# Side-chain swaps in a nanobody designed against a phytoplasma DUF2963 protein

The target is a DUF2963 domain-containing protein from Strawberry lethal yellows phytoplasma.

Target sequence: MNYQKTFYYLDGKTKRFVVEYYPDGKLNKATWFHKDGKTINCIIEYNPKTGKKTKYTKYNPDGTVFNEIYYNPNGSIKTTKKILIIHKKTYPK

Starting nanobody, numbered sequentially along the chain: EVQLVESGGGLVQTGDSLRLSCAASGSISTFMMIAWFRQAPGKQRELVARVFIFGIIDYADFAKVRFTISRDTAKQTVYLQMSSLRPEDTAVYYCAVTYGRYDYWGQGTQVTVSS

Modelled complex:
């Protein structure tokens, strides 16, 4: 059974990130929050054998996926998937 | 299983600088968090500075301008550079780390700042 540990901003109340470990103490994933301590900013997943990232998922403020990055075993980027929302009138840069 | 040994404390004067060291028995690159805490007589232990495995560094408000935490991964050592020291900085300073589910603490080093 995995276990979690929550880390807070200096106020001691606002969640900053939550890490999940496997029973042997290896890092499984880290969930990062926006400064409201409630909205997920990104999730990073790890290979328990190497400790290296396997996937990074960035979220929009509305909870939809903004993009995903997949990593090779050596830590280099394998694939980037970007979810593009196009609006007729303007694009924020 | 993680041993931490602080050093560098002592008696100094107001305005002086001092560097604390924390030597770790393990690879500091694997620690989720490395932190300096301090405790003055009759007060609760308080965070001074911390660095997370992800590279993020936090400072308490009183430390933001005057103190710097750093790491030397080749030496498995964490530092706290303190400048412009004041009598209210007088405390026992502790190094602490989080590794996996457990937290580990050093024995502390005394810093005394005279007027």

All structures and effects below are model predictions, and none has been checked by experiment.

## 1. Mutant F54A/T98F/D103K

F54A/T98F/D103K gives a large predicted loss against the starting design, our first template. There, CDR2's Phe54 packs against target Phe17 and Trp32, while in CDR3 Thr98 rests on target Lys5 and Asp103 forms a salt bridge with it. The mutant has no reliable pose. Removing a ring, adding bulk beside Lys5 and facing that lysine with another positive charge could each contribute.

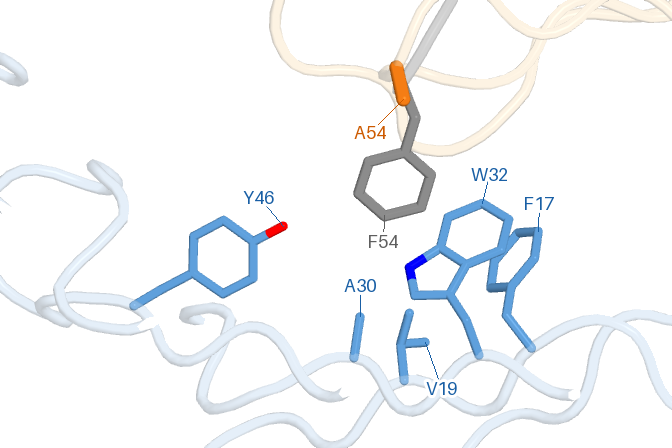
F54A overlaid on the template's pose near target Phe17, Trp32 and Tyr46, with the old side chain gray, the new one orange and target residues blue. The close-ups each come from a single predicted structure, whose polar contacts are dashed; some don't hold up in repeat predictions, and the text doesn't count them.

## 2. Mutant F52Y/I56L/D58N

F52Y/I56L/D58N underperforms badly in silico. In the template's CDR2, Phe52 lies against target Phe7 and Phe17, Ile56 against Trp32, and Asp58 touches Leu10 while pairing with Arg16. The swaps look conservative, yet the model cannot place the mutant with confidence. Losing the Asp58 charge is a plausible cause, though the new hydroxyl and altered branching may also matter.

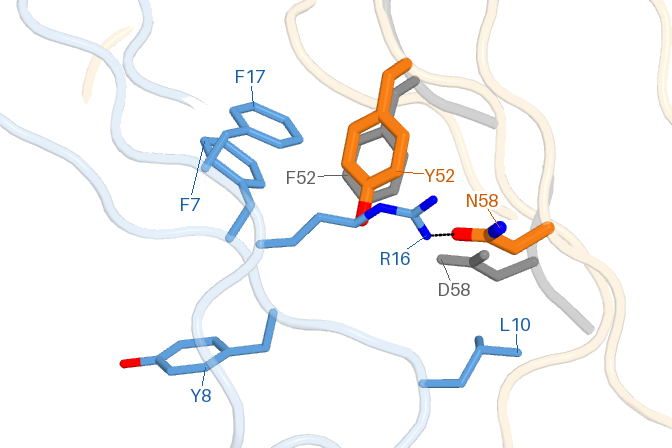
F52Y and D58N with target Phe7, Leu10, Arg16 and Phe17.

## 3. Mutant M32T/R101L

M32T/R101L is a better predicted binder and becomes the template. Met32 in CDR1 packs against target Phe7, Phe17, Val19 and Leu27; the smaller Thr32 keeps Phe7 and hydrogen-bonds to Tyr21. In CDR3, Leu101 gives up the backbone hydrogen bond between Arg101 and target Tyr3, but packs against Tyr3, Gln4 and Tyr21. The new polar contact or the extra nonpolar packing could explain the gain, and their shares cannot be separated.

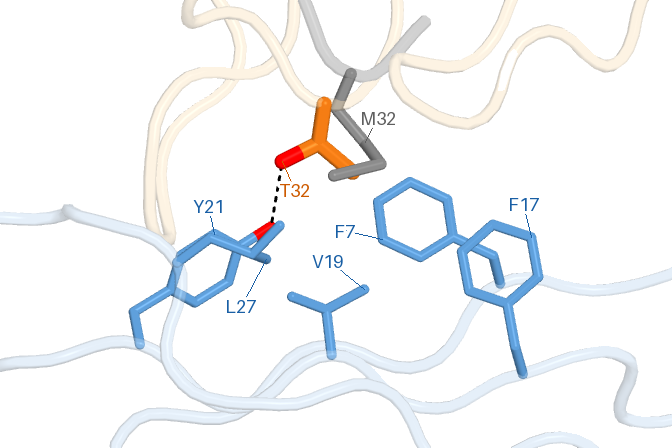
M32T among target Phe7, Phe17, Val19, Tyr21 and Leu27.

## 4. Mutant F54L/Y59V

F54L/Y59V is predicted to diminish binding. In the current template, Phe54 covers target Phe17, Val19, Ala30, Trp32 and Tyr46, whereas Leu54 reaches only Trp32 and Ile44. Binder Phe52 picks up target Arg16 and Trp32, and binder Leu101 loses Gln4. CDR2 position 59 only grazes target Leu10 as either Tyr or Val, so poorer coverage at 54 is the likelier cause.

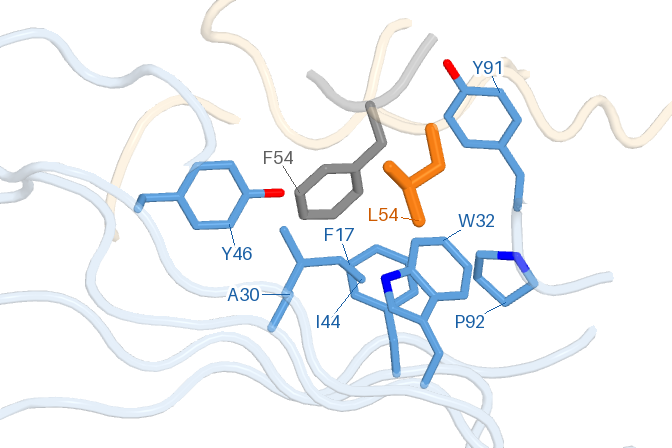
F54L with target Phe17, Ala30, Trp32, Ile44 and Tyr46.

## 5. Mutant F54W

F54W outperforms the template in silico and is carried forward. Trp54 keeps the packing on target Phe17, Val19, Ala30 and Trp32 and now hydrogen-bonds to Tyr46, while binder Ile56 gains contact with Phe17. The indole probably suits this patch of strands by combining a broad nonpolar face with a hydrogen-bond donor. The gain comes even though binder Gly100 loses a backbone hydrogen bond to target Tyr21 and Leu101 stops packing on that ring.

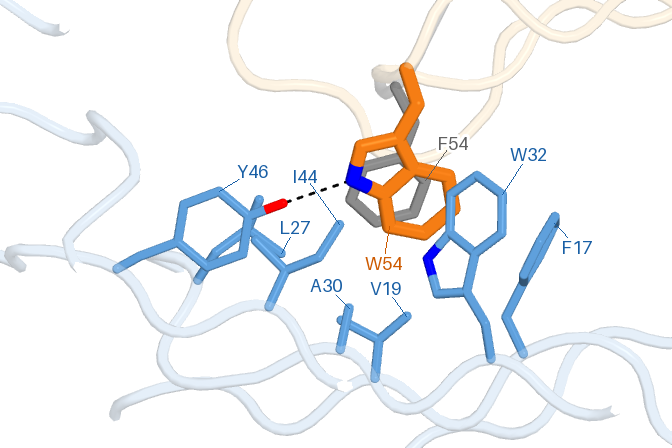
F54W with target Phe17, Val19, Ala30, Trp32 and Tyr46.

## 6. Mutant Y99L

Y99L brings a predicted loss. Tyr99 in CDR3 reaches a target loop, hydrogen-bonding to the Asp24 backbone and packing on Gly25. Leucine is shorter, has no hydroxyl and only brushes Gly25, which probably explains the drop. Tyr99 stays.

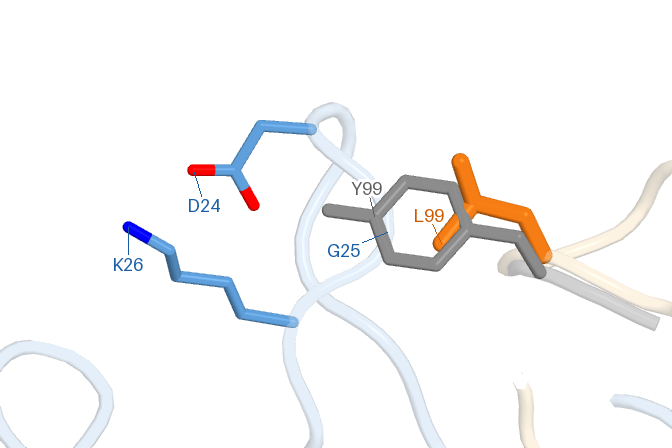
Y99L beside target Asp24, Gly25 and Lys26.

## 7. Mutant D58F

D58F is a far poorer predicted binder. Asp58 sits against target Leu10 and forms a salt bridge with Arg16. Phenylalanine might seem a good partner for the leucine, but it adds bulk and removes the charge, and no dependable pose emerges. The ion pair may matter more here than nonpolar packing.

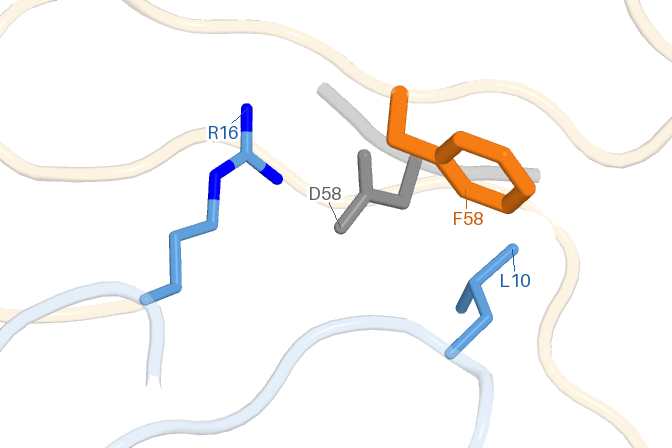
D58F next to target Leu10 and Arg16.

## 8. Mutant R50P/Y59F/Y99L

R50P/Y59F/Y99L is predicted to diminish binding sharply. Arg50 in CDR2 hydrogen-bonds to the backbone of target Tyr8, Tyr59 skims target Leu10, and Tyr99 holds the Asp24–Gly25 loop. The mutant's placement is uncertain. Y99L is already unfavorable alone, and proline at 50 would remove the side-chain hydrogen bond and could distort the nanobody's strand.

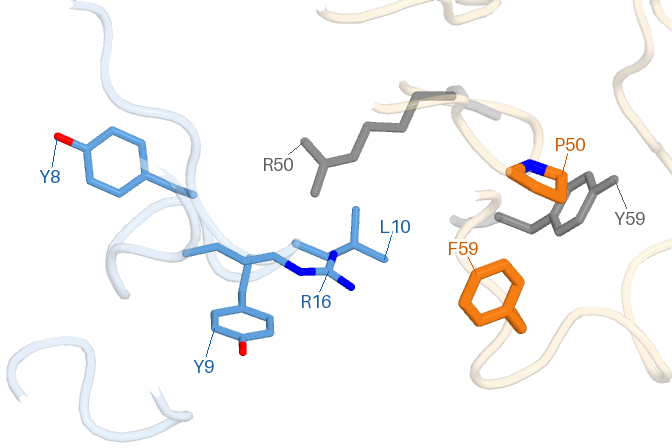
R50P and Y59F, overlaid on the template's pose, near target Tyr8, Leu10 and Arg16.

## 9. Mutant F52W/G100M/D103E

F52W/G100M/D103E yields a predicted gain, and all three swaps enter the template. Trp52 packs on target Phe7 and Phe17, as Phe52 does. Gly100 only grazes the target, whereas Met100 lies against Tyr3, Tyr21 and Gly25, a fitting setting for a flexible nonpolar chain. Glu103 retains little contact with target Lys5, so the Asp103 salt bridge is gone.

Binder Met33 also loses target Phe7, and Tyr99 loses its contacts with Asp24 and Gly25. New packing by Met100 or the larger ring at 52 may outweigh these costs, but neither swap is tested alone.

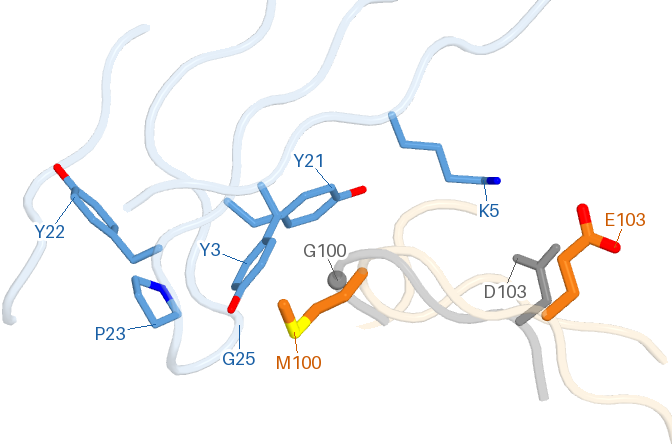
G100M and D103E with target Tyr3, Lys5, Tyr21 and Gly25.

## 10. Mutant D58N

D58N on its own produces a large predicted loss. Asparagine is almost the same size as aspartate and could in principle still touch target Leu10, but it cannot form the salt bridge with Arg16. The model finds no convincing pose, which points to charge as the essential property at 58.

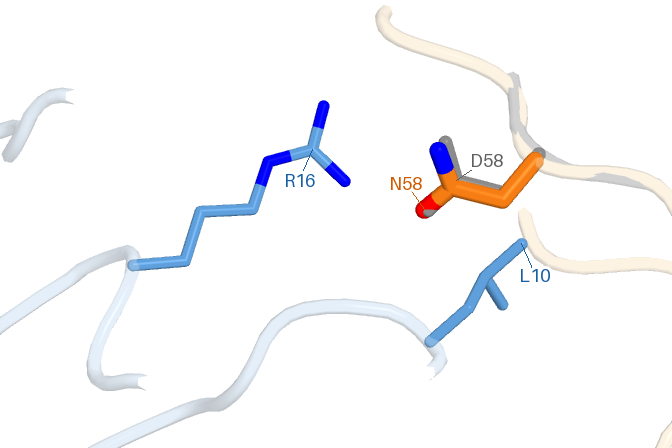
D58N overlaid on the template's pose beside target Leu10 and Arg16.

## 11. Mutant W54Y

W54Y falls far below the template in silico. Trp54 spans target Phe17, Val19, Ala30 and Trp32 and bonds to Tyr46. Tyrosine is also aromatic and can hydrogen-bond, yet gives no trustworthy pose. Its hydroxyl may be badly placed for this patch, but since phenylalanine works in earlier templates, the contacts do not fully explain so steep a drop.

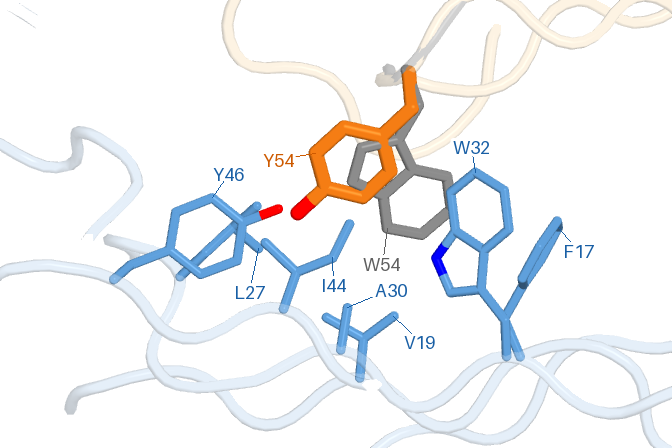
W54Y overlaid on the template's pose among target Phe17, Val19, Trp32 and Tyr46.

## 12. Mutant I56E

With I56E, predicted binding weakens greatly. Ile56 packs against the rings of target Phe17 and Trp32, while the mutant cannot be positioned reliably. A carboxylate is costly to strip of water and probably gets little in return from these aromatic faces.

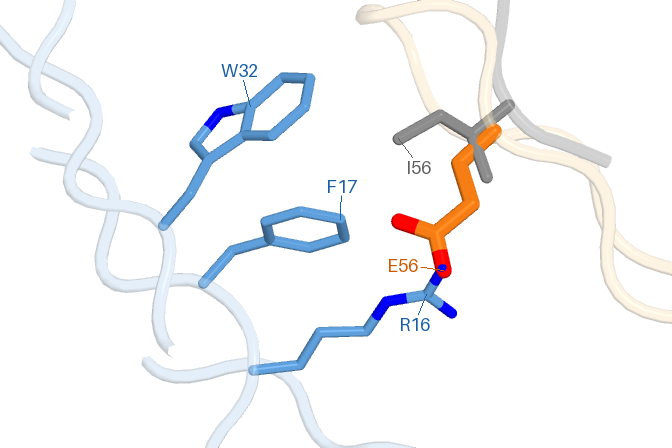
I56E overlaid on the template's pose near target Arg16, Phe17 and Trp32.

## 13. Mutant W54L

W54L is a much poorer predicted binder, with no well-defined pose. Leucine remains hydrophobic, but it lacks the flat surface that Trp54 lays across target Phe17, Val19, Ala30 and Trp32, and cannot hydrogen-bond to Tyr46. Together with mutant 4, this suggests that the patch needs size and shape as well as hydrophobicity.

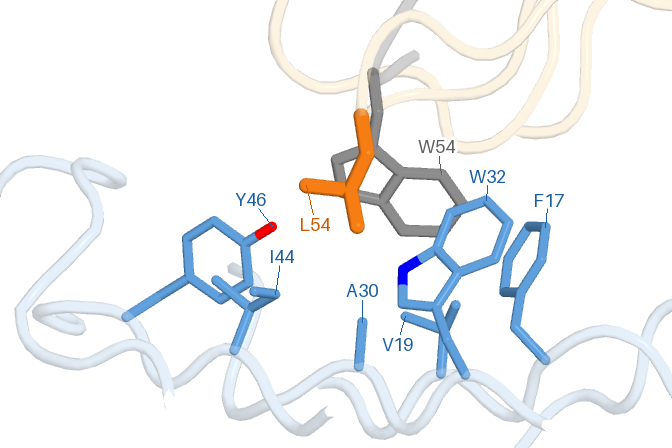
W54L with target Phe17, Val19, Ala30, Trp32 and Tyr46.

## 14. Mutant I53L/W54M/D58P

I53L/W54M/D58P leads to a steep predicted loss. Ile53 in CDR2 hardly meets target Leu27, so its swap may matter least. The others remove the indole from the target's Phe17–Trp32 patch and the charge facing its Arg16. Either could account for the lack of a credible pose.

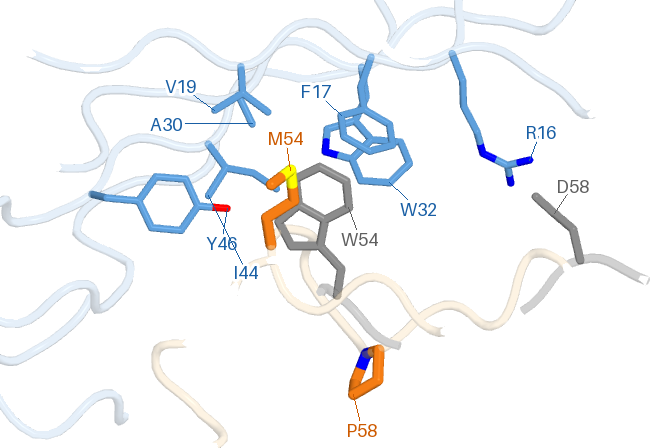
W54M and D58P with target Arg16, Phe17, Trp32 and Tyr46.

## 15. Mutant T32L/D58Q/M100Y

T32L/D58Q/M100Y underperforms by a wide margin in silico, and its pose is unresolved. Leu32 cannot make Thr32's hydrogen bond to target Tyr21, Gln58 has no charge for target Arg16, and Tyr100 puts a rigid ring where methionine fits against target Tyr3, Tyr21 and Gly25. Neutralizing 58 could suffice, so this says little about the other swaps.

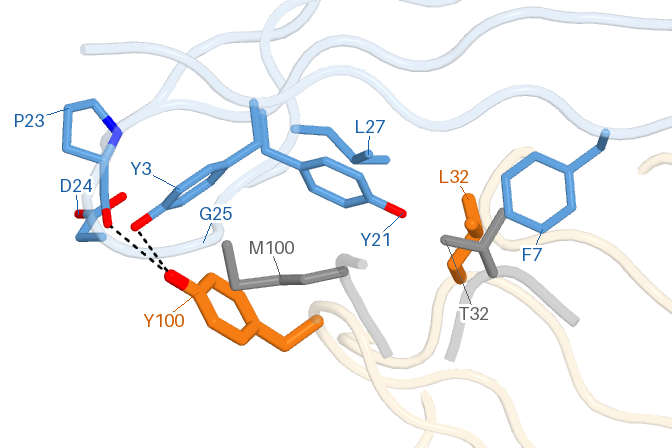
T32L and M100Y near target Tyr3, Phe7, Tyr21 and Gly25.

## 16. Mutant R50S/T98N/L101D

For R50S/T98N/L101D, the predicted loss is large. In the template, Arg50 bonds to the backbone of target Tyr8, Thr98 packs on Lys5 and Phe7, and Leu101 lies along Tyr3, Gln4 and Lys5. No firm pose is found for the mutant. Serine is probably too short to reach Tyr8, and the CDR3 swaps replace packing groups with more polar ones.

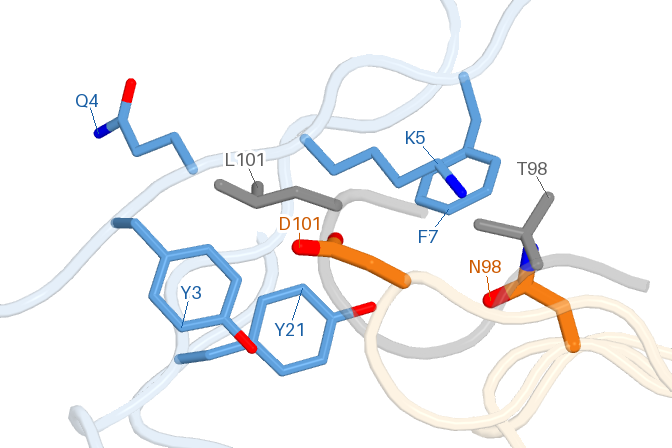
T98N and L101D with target Tyr3, Gln4, Lys5 and Phe7.

## 17. Mutant R50L

R50L is a poorer predicted binder. Arg50 sits close to the like charge of target Arg16, so a neutral residue might be expected to help. However, Leu50 loses the hydrogen bond to the target's Tyr8 backbone and makes only glancing contact with Leu10. That bond appears to be worth more than relief from the repulsion.

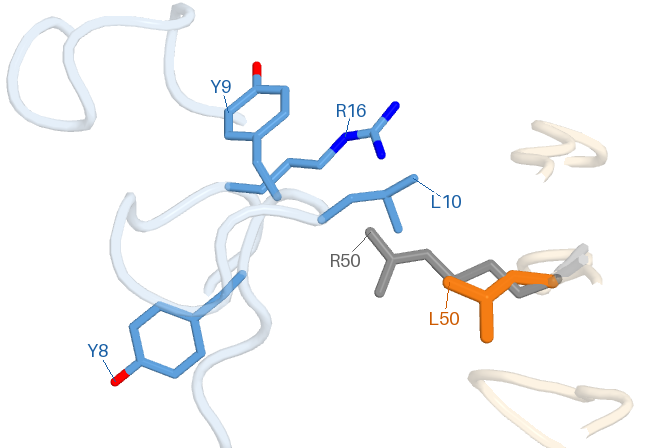
R50L near target Tyr8, Tyr9, Leu10 and Arg16.

## 18. Mutant R50P/I56R/D58Y

R50P/I56R/D58Y is predicted to diminish binding severely, leaving no reliable pose. It removes the hydrogen bond to target Tyr8, puts a charge against target Phe17 and Trp32, and gives up the salt bridge with Arg16. Each position is sensitive to single swaps, so all three may contribute.

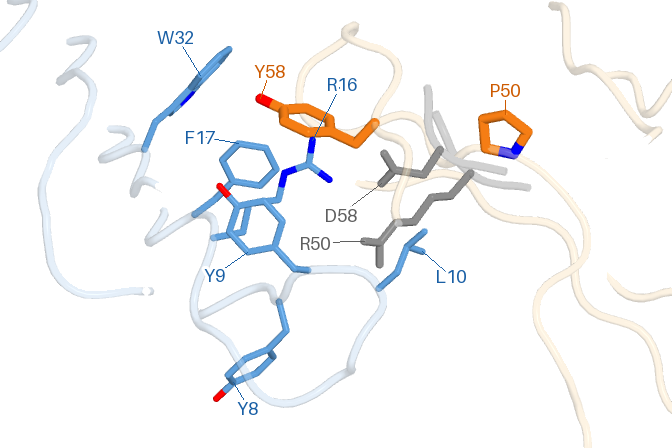
R50P and D58Y, overlaid on the template's pose, with target Tyr8, Leu10 and Arg16.

## What the predictions favor

The best design is mutant 9, which carries M32T/F52W/F54W/G100M/R101L/D103E. It is a far better predicted binder than the starting nanobody, with a confidently modelled interface.

Final sequence: EVQLVESGGGLVQTGDSLRLSCAASGSISTFTMIAWFRQAPGKQRELVARVWIWGIIDYADFAKVRFTISRDTAKQTVYLQMSSLRPEDTAVYYCAVTYMLYEYWGQGTQVTVSS

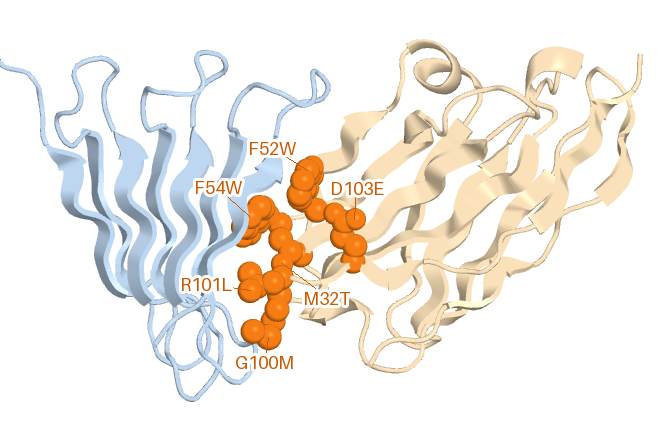
The final complex, with the target pale blue, the binder pale orange and side chains that differ from the start as orange spheres.

The predictions favor a CDR2 that covers the aromatic face of the target's strands. Trp54 is the best-supported choice, packing on target Phe17, Val19, Ala30 and Trp32 and bonding to Tyr46. Beside it sit a nonpolar Ile56 and an aromatic residue at 52, against target Phe7 and Phe17. On the polar side, the model prefers a negatively charged Asp58 for target Arg16 and a long donor, Arg50, for the Tyr8 backbone.

Thr32, Met100 and Leu101 add a hydrogen bond to target Tyr21 and packing around Tyr3, although each arrives with other swaps. Thr98 rests on target Lys5 and Phe7. Tyr99 is preferred over leucine where it reaches the target's Asp24 loop, but that contact and the Lys5 salt bridge are both absent from the best design.

The swaps to avoid, on these predictions, are neutral residues at 58, leucine or tyrosine at 54, an acid at 56 and loss of the hydrogen-bond donor at 50.